# Tuning a nanobody against a thioredoxin domain protein

The target is a thioredoxin domain-containing protein from Bacteroidota, and the sequence here may cover just one domain. Our binder, a 115-residue nanobody, is modelled against a mostly helical patch of its surface.

Target sequence: MILKTTIGAVLIASAAWFSLESASEIDATTSFQSTQLIRLFEGGAELETPALRVGTAIGDLAPEIALNNPKGKPMNLSDLRGQLVLIDFWASWCGPCRRENPNVVNAYKKYKKAKFRSAEGFEVYSVSLDSDVDRWQAAIKKDKLEWKWHVSDLKRWNSEAAAVYGVNSIPMSFLIDENGVIVAKNLRGFELHRQIDQHVESF

Starting nanobody: QVQLQESGGGLVQAGGSLRLSCAVSGITVSDYNVYWYRQAPGKQRELVAIILDDGSTSYADSAKGRFTISRDNTKNTVYLQMDNLKPEDTAVYYCNAGNVDNHYWGQGTQVTVSS

A model of the two together, with the target as the first chain:
Amino acid sequence: MILKTTIGAVLIASAAWFSLESASEIDATTSFQSTQLIRLFEGGAELETPALRVGTAIGDLAPEIALNNPKGKPMNLSDLRGQLVLIDFWASWCGPCRRENPNVVNAYKKYKKAKFRSAEGFEVYSVSLDSDVDRWQAAIKKDKLEWKWHVSDLKRWNSEAAAVYGVNSIPMSFLIDENGVIVAKNLRGFELHRQIDQHVESF
Amino acid sequence: QVQLQESGGGLVQAGGSLRLSCAVSGITVSDYNVYWYRQAPGKQRELVAIILDDGSTSYADSAKGRFTISRDNTKNTVYLQMDNLKPEDTAVYYCNAGNVDNHYWGQGTQVTVSS
Repeated sequence: MILKTTIGAVLIASAAWFSLESASEIDATTSFQSTQLIRLFEGGAELETPALRVGTAIGDLAPEIALNNPKGKPMNLSDLRGQLVLIDFWASWCGPCRRENPNVVNAYKKYKKAKFRSAEGFEVYSVSLDSDVDRWQAAIKKDKLEWKWHVSDLKRWNSEAAAVYGVNSIPMSFLIDENGVIVAKNLRGFELHRQIDQHVESF
Repeated sequence: QVQLQESGGGLVQAGGSLRLSCAVSGITVSDYNVYWYRQAPGKQRELVAIILDDGSTSYADSAKGRFTISRDNTKNTVYLQMDNLKPEDTAVYYCNAGNVDNHYWGQGTQVTVSS
């Protein structure tokens, strides 16, 4: 912890213990952020280990998504723990999404059976902002989105998942690691392939 | 037997050009996505350029505007044209052809860019 006092500083925190730190975290400083824990050992500066924050920033634990597939079967994001997962927000009516879909399909094809350094494999978890299940299913078929994990609450921009993830435009995506931690965001084109490839050990 | 054979590497001065070839036998190259990777000593492998089976191409930021990937289906060969080369482009360059079922690697070709 390195909190220093600001005005009113200091309530340390209802957060458990405590928390926070240093600077940037090496020595840098920035305004007000989460609180930190102190470690006494050299080389290990930095890091106390509070539980990961649930949120949508890189390094956060991704919020749960618990929605149904087109057949009404629940498909929870947490069922994919252990996998590297691309969470892909799209819709059948979204032209730019439809233009990106072939790129997502090609990444899926390349990386589905790759050996990853830490994850067990790669999956795509598609969250649709459709309101019509028939148009949604037709687009899945037409664009050849041939993975298992397709979900929607059929509420377009009233989607709870979109609100929780702060998704205000589509296409939008999040890459989460085997522990459910967000490691990259907004992946399209080449960057989609590059970010997945960084996790690959071999093919 | 499937074989990918890279060629066209070598020593070139900064600002120069090289054209790498990935000659493919045993498969039809246009049925695969083809990737060019590079690896400098002591560094992690880096993806440089992609040509998808539909012919669309994309590039790493470090390669945009300088490198061009292309495919000649009659010769079953993929190329990487590298222009305005810089010392940081020095690496072994590998081609990879992959789909859901199979991934094939070439043995690599050395590119060395002297300042």

Residues are numbered sequentially along each chain, without an antibody numbering scheme. At the outset, the nanobody's CDR3 loop faces target K109, K110 and K113, while CDR1, CDR2 and the framework cover target N106, F190, H193, D197 and F203. All structures and binding effects here are computed and would need experimental confirmation.

Each design mutates the best one so far, which we call the reference.

## 1. L52I, Y59F and N96Y

How does a variant with L52I, Y59F and N96Y compare with the starting nanobody? It is predicted to bind far more weakly.

In the reference, CDR2's L52 rests against target N106, its Y59 grazes target F190, and CDR3's N96 hydrogen-bonds to target K110. The variant has no reliable bound structure. A bulky tyrosine may not fit at position 96, but the three effects cannot be separated, and all three mutations are dropped.

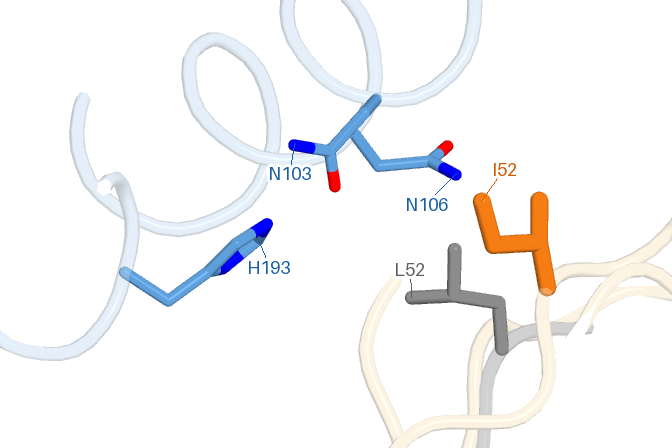
L52I near target N103, N106 and H193, with the old side chain gray, the new one orange and target residues blue. The close-ups each come from a single predicted structure, whose polar contacts are dashed; some don't hold up in repeat predictions, and the text doesn't count them.

## 2. G98T

Is G98T favourable or unfavourable for binding? Favourable, according to the prediction.

This CDR3 glycine has no lasting contact with the target. Threonine brings a hydroxyl and a methyl group, and it both hydrogen-bonds to target K110 and packs against it. That apparently outweighs the loss of packing between binder N33 and target N106. G98T joins the reference.

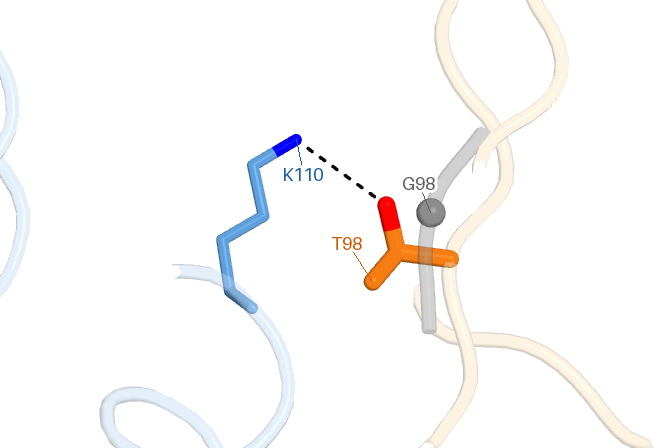
G98T beside target K110.

## 3. Y35P, L52I and S58D

True or false: a variant with Y35P, L52I and S58D binds about as well as the reference? False; predicted binding is far worse.

CDR1's Y35 normally lies against target K110 and H193, while binder L52 and S58 meet target N106 and F190, respectively. No convincing complex emerges after the changes. Proline removes the aromatic ring and may distort the backbone, though the other mutations could also contribute. The reference stands.

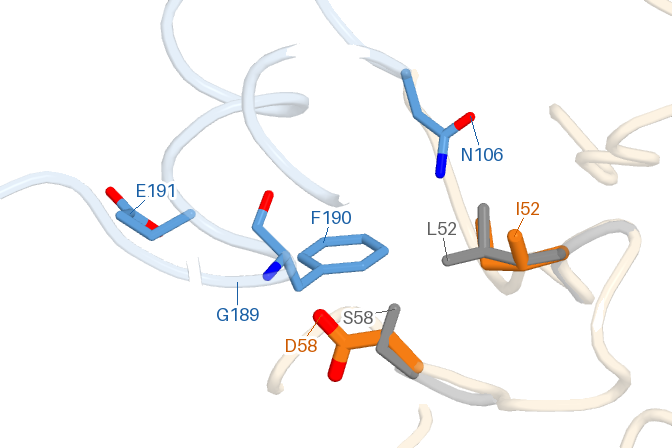
S58D and L52I, overlaid on the earlier design's pose, with target N106, G189, F190 and E191.

## 4. D101E

Does D101E leave binding better or worse? Neither; the predictions are about equal.

CDR3's D101 forms a salt bridge with target K113 in the starting model, but only brushes it in the current reference. Glutamate keeps the charge and adds reach, yet its contact is just as marginal. D101 stays.

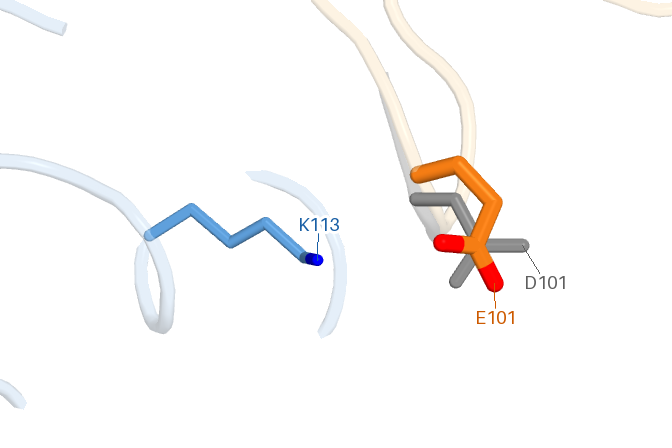
D101E beside target K113.

## 5. S58Y and V100I

How does binding change with S58Y and V100I? It is computed to be weaker than the reference's.

Binder S58 touches target F190, and tyrosine extends that contact to target N103 and G189. In CDR3, isoleucine leans on target K109 as valine does. Elsewhere, binder N33 regains target N106, while framework Q44 loses a hydrogen bond to the backbone of target Q198. These contacts do not clearly explain the decline. Neither mutation is kept.

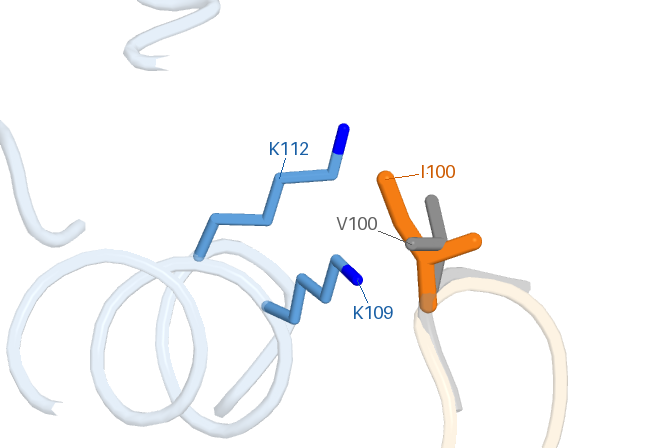
V100I near target K109 and K112.

## 6. S58D

Is S58D on its own favourable or unfavourable? Strongly unfavourable in the model.

The binder's small, neutral serine sits against target F190, and with aspartate there the nanobody cannot be placed reliably. A likely reason is the cost of taking a charge out of water to set it beside an aromatic ring. Serine stays.

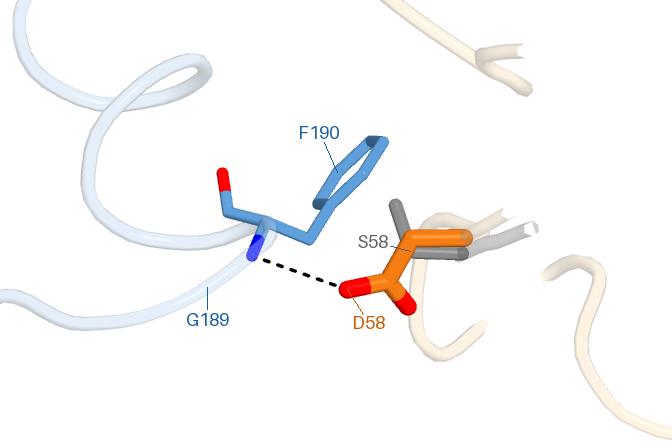
S58D near target G189 and F190.

## 7. Y35W and I50V

Is it true that Y35W with I50V leaves binding about the same? No; the variant is expected to bind far worse.

Binder Y35 and CDR2's I50 both press against target H193, and also reach target K110 and F190, respectively. The variant yields no trustworthy arrangement. Tryptophan may crowd this patch, or valine may leave a gap. Both are discarded.

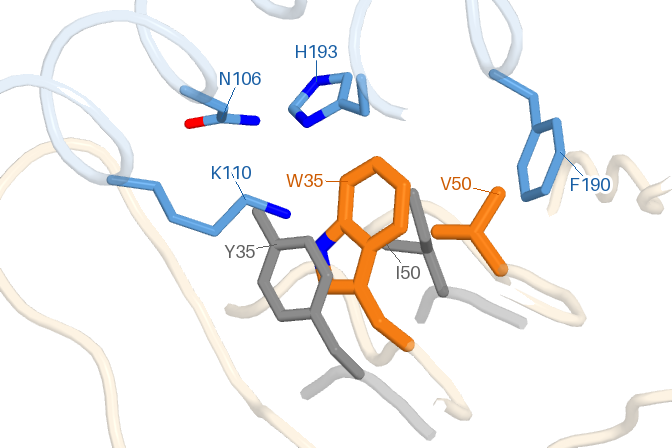
Y35W and I50V among target N106, K110, F190 and H193.

## 8. V100D and N102D

With V100D and N102D, does the nanobody bind its target better or worse than the reference does? Better, the prediction says.

Binder V100 offers target K109 only packing. Aspartate keeps that contact, adds a salt bridge to the same lysine, and hydrogen-bonds through its backbone to target K113. Binder position 102 makes no persistent contact before or after. Extra negative charge in CDR3 plausibly suits these lysines, although neither mutation is tested alone. Both enter the reference alongside G98T.

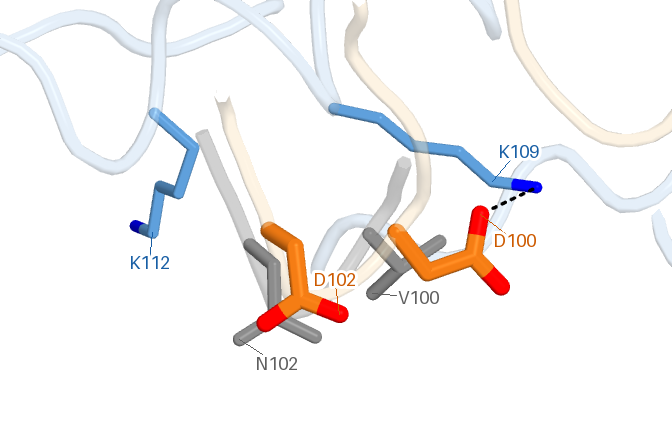
V100D and N102D with target K109 and K112.

## 9. Y35S, L52W and N96I

How does a variant with Y35S, L52W and N96I compare with the reference? Its modelled binding is far weaker.

The original binder residues supply packing against target K110, H193 and N106, plus a hydrogen bond to target K110. Serine lacks tyrosine's ring, tryptophan needs more room than leucine, and isoleucine's side chain cannot hydrogen-bond. Without a dependable complex, the cause remains open. The reference is unchanged.

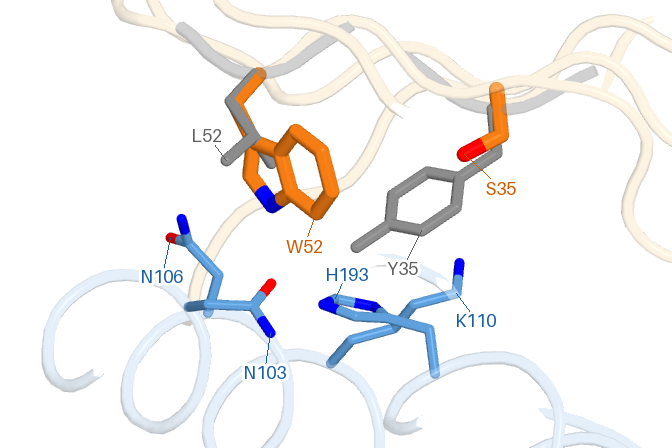
L52W and Y35S, overlaid on the earlier design's pose, with target N103, N106, K110 and H193.

## 10. N33S, D101E and H103D

Are N33S, D101E and H103D together favourable or unfavourable? Strongly favourable for predicted binding.

In CDR3, D103 preserves histidine's packing against target F203 and adds a salt bridge to target K110. CDR1's S33 hydrogen-bonds to target N106, as N33 does in the reference. Binder E101 only skims target K113, giving up a salt bridge that D101 has regained.

Nearby contacts shift too. Binder L52 reaches target N103, and binder D53 hydrogen-bonds to target N106. Binder T98 moves its hydrogen bond from target K110 to K113, while binder D100 loses its backbone bond to that second lysine. The new salt bridge is a plausible source of the gain, but the result belongs to the trio, and all three are carried forward.

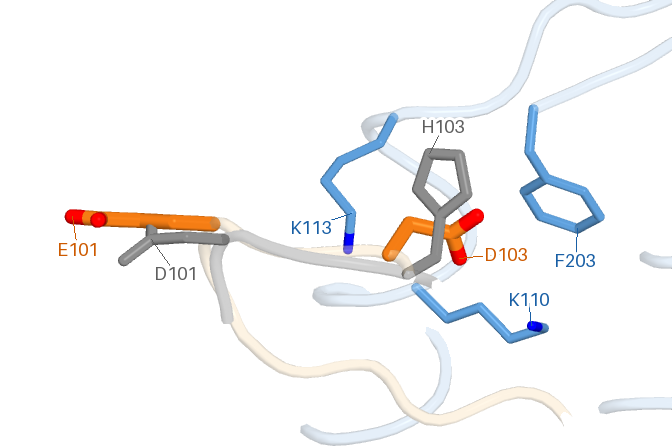
H103D and D101E with target K110, K113 and F203.

## 11. Y35H, D100Q and E101D

True or false: Y35H, D100Q and E101D leave binding roughly unchanged? False; computed binding is far worse.

In the reference, binder Y35 packs against target K110 and H193 and hydrogen-bonds to the latter. Binder D100 lies along target K109, its salt bridge now going to target K112, and binder E101 grazes target K113. The variant has no credible pose, perhaps because of the smaller ring at 35 or the lost charge at 100. None of these changes is kept.

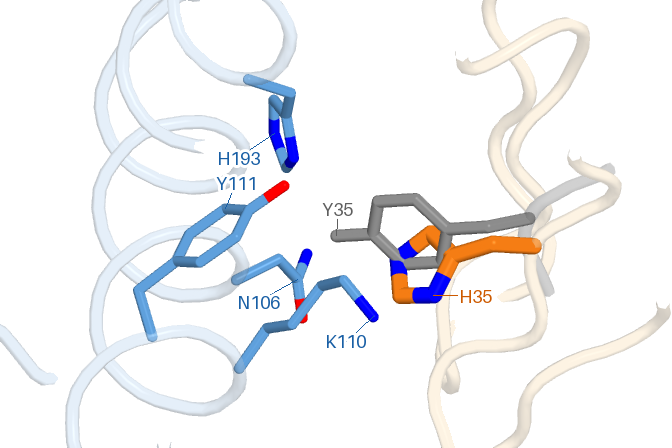
Y35H among target N106, K110, Y111 and H193.

## 12. S58D in the current reference

Does S58D leave this reference binding better or worse? Worse in the prediction, though less severely than in design 6.

This time aspartate retains serine's packing against target F190 and adds a hydrogen bond to that residue's backbone. The extra bond presumably fails to repay the cost of partly burying a charge. Serine stays again.

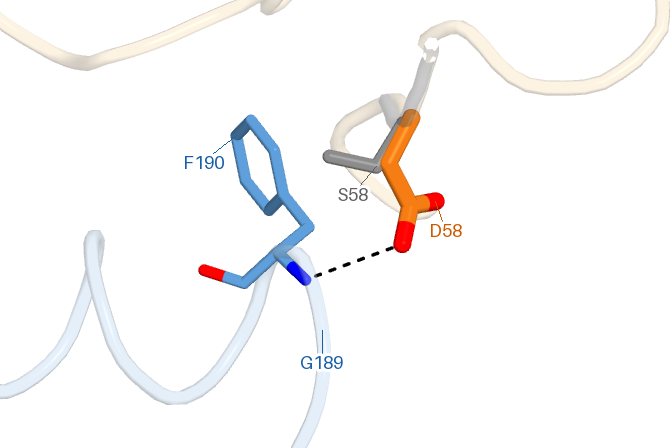
S58D beside target G189 and F190.

## 13. D103V

How does the D103V variant bind compared with the reference? More weakly, by the computed estimate.

Valine still meets target F203 and also touches target K113, but cannot form the salt bridge to target K110. Binder T98 switches its hydrogen bond from target K113 back to K110, and binder D100 recovers its backbone bond to target K113. This single mutation suggests that the charge at binder position 103 matters beyond packing, and aspartate remains.

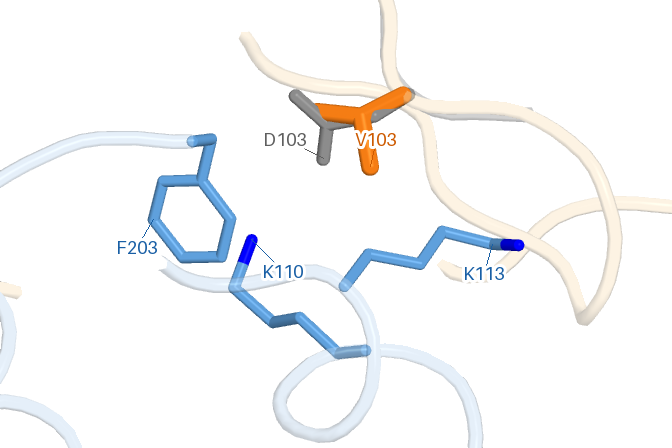
D103V with target K110, K113 and F203.

## 14. S33T, L52F and D103G

Is the combination of S33T, L52F and D103G favourable or unfavourable? It is predicted to be very unfavourable.

Glycine gives up both the salt bridge to target K110 and the packing against target F203, merely brushing target K113. Threonine loses serine's hydrogen bond to target N106, and phenylalanine contacts target N106 and H193 where leucine meets target N103 and N106. Binder Y35, D53 and T98 each lose a hydrogen bond, though binder S58 gains one. The damage looks widely spread, and the reference holds.

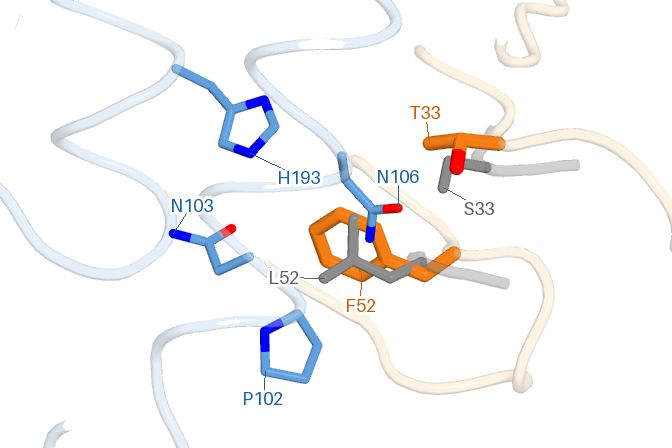
L52F and S33T near target P102, N103, N106 and H193.

## 15. D100P

Is it true that the D100P variant and the reference bind about equally? No; the variant's predicted binding is far worse.

Proline still rests on target K109 but loses the salt bridge to target K112. Binder D102 gains a backbone hydrogen bond to target K113, while binder L52 and D53 lose their respective contacts with target N103 and N106. Both the missing charge and a stiffer CDR3 may contribute. Aspartate stays.

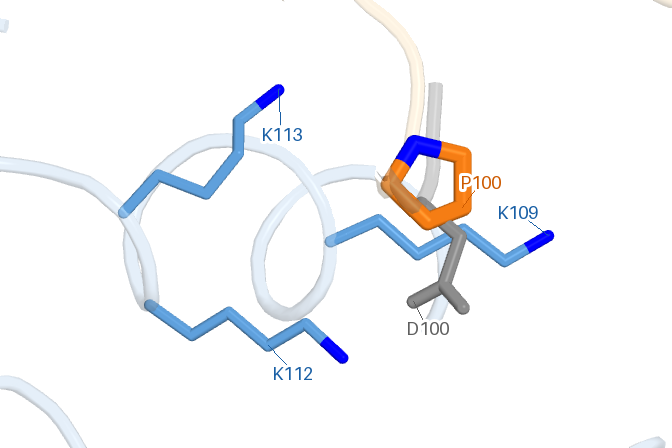
D100P with target K109, K112 and K113.

## What this target wants from a binder

The best design is number 10, which carries N33S, G98T, V100D, D101E, N102D and H103D. It is predicted to bind far better than the starting nanobody, with a confidently modelled interface.

Final nanobody: QVQLQESGGGLVQAGGSLRLSCAVSGITVSDYSVYWYRQAPGKQRELVAIILDDGSTSYADSAKGRFTISRDNTKNTVYLQMDNLKPEDTAVYYCNATNDEDDYWGQGTQVTVSS

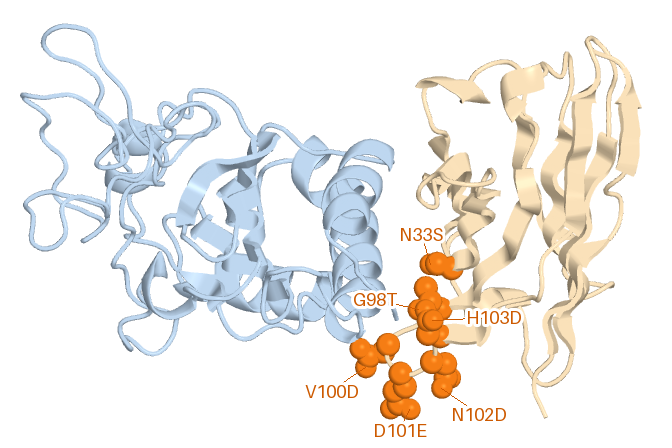
The final complex, with the target pale blue, the binder pale orange and side chains that differ from the start as orange spheres.

The predictions favour an acidic, polar CDR3 facing the target's lysines. Binder D103 pairs with target K110, binder D100 pairs with target K112, and a threonine at binder position 98 adds packing and a hydrogen bond. Binder position 101 looks less particular, with aspartate and glutamate about equal when compared alone.

Around target F190 and H193, the models favour keeping the binder's aromatic Y35, aliphatic L47 and I50, and small, neutral S58. Binder S33, L52 and D53 cover target N106. Framework Y37 and R45 hold target D197, and framework W105 meets target F203, though no design tests these three.

The predictions argue against aspartate at binder position 58, proline at 100 and valine at 103. Every design replacing binder Y35 or L52 also fares far worse, although always alongside other mutations. The favoured approach is to preserve that central packing and place negative charge where the target's lysines can reach it.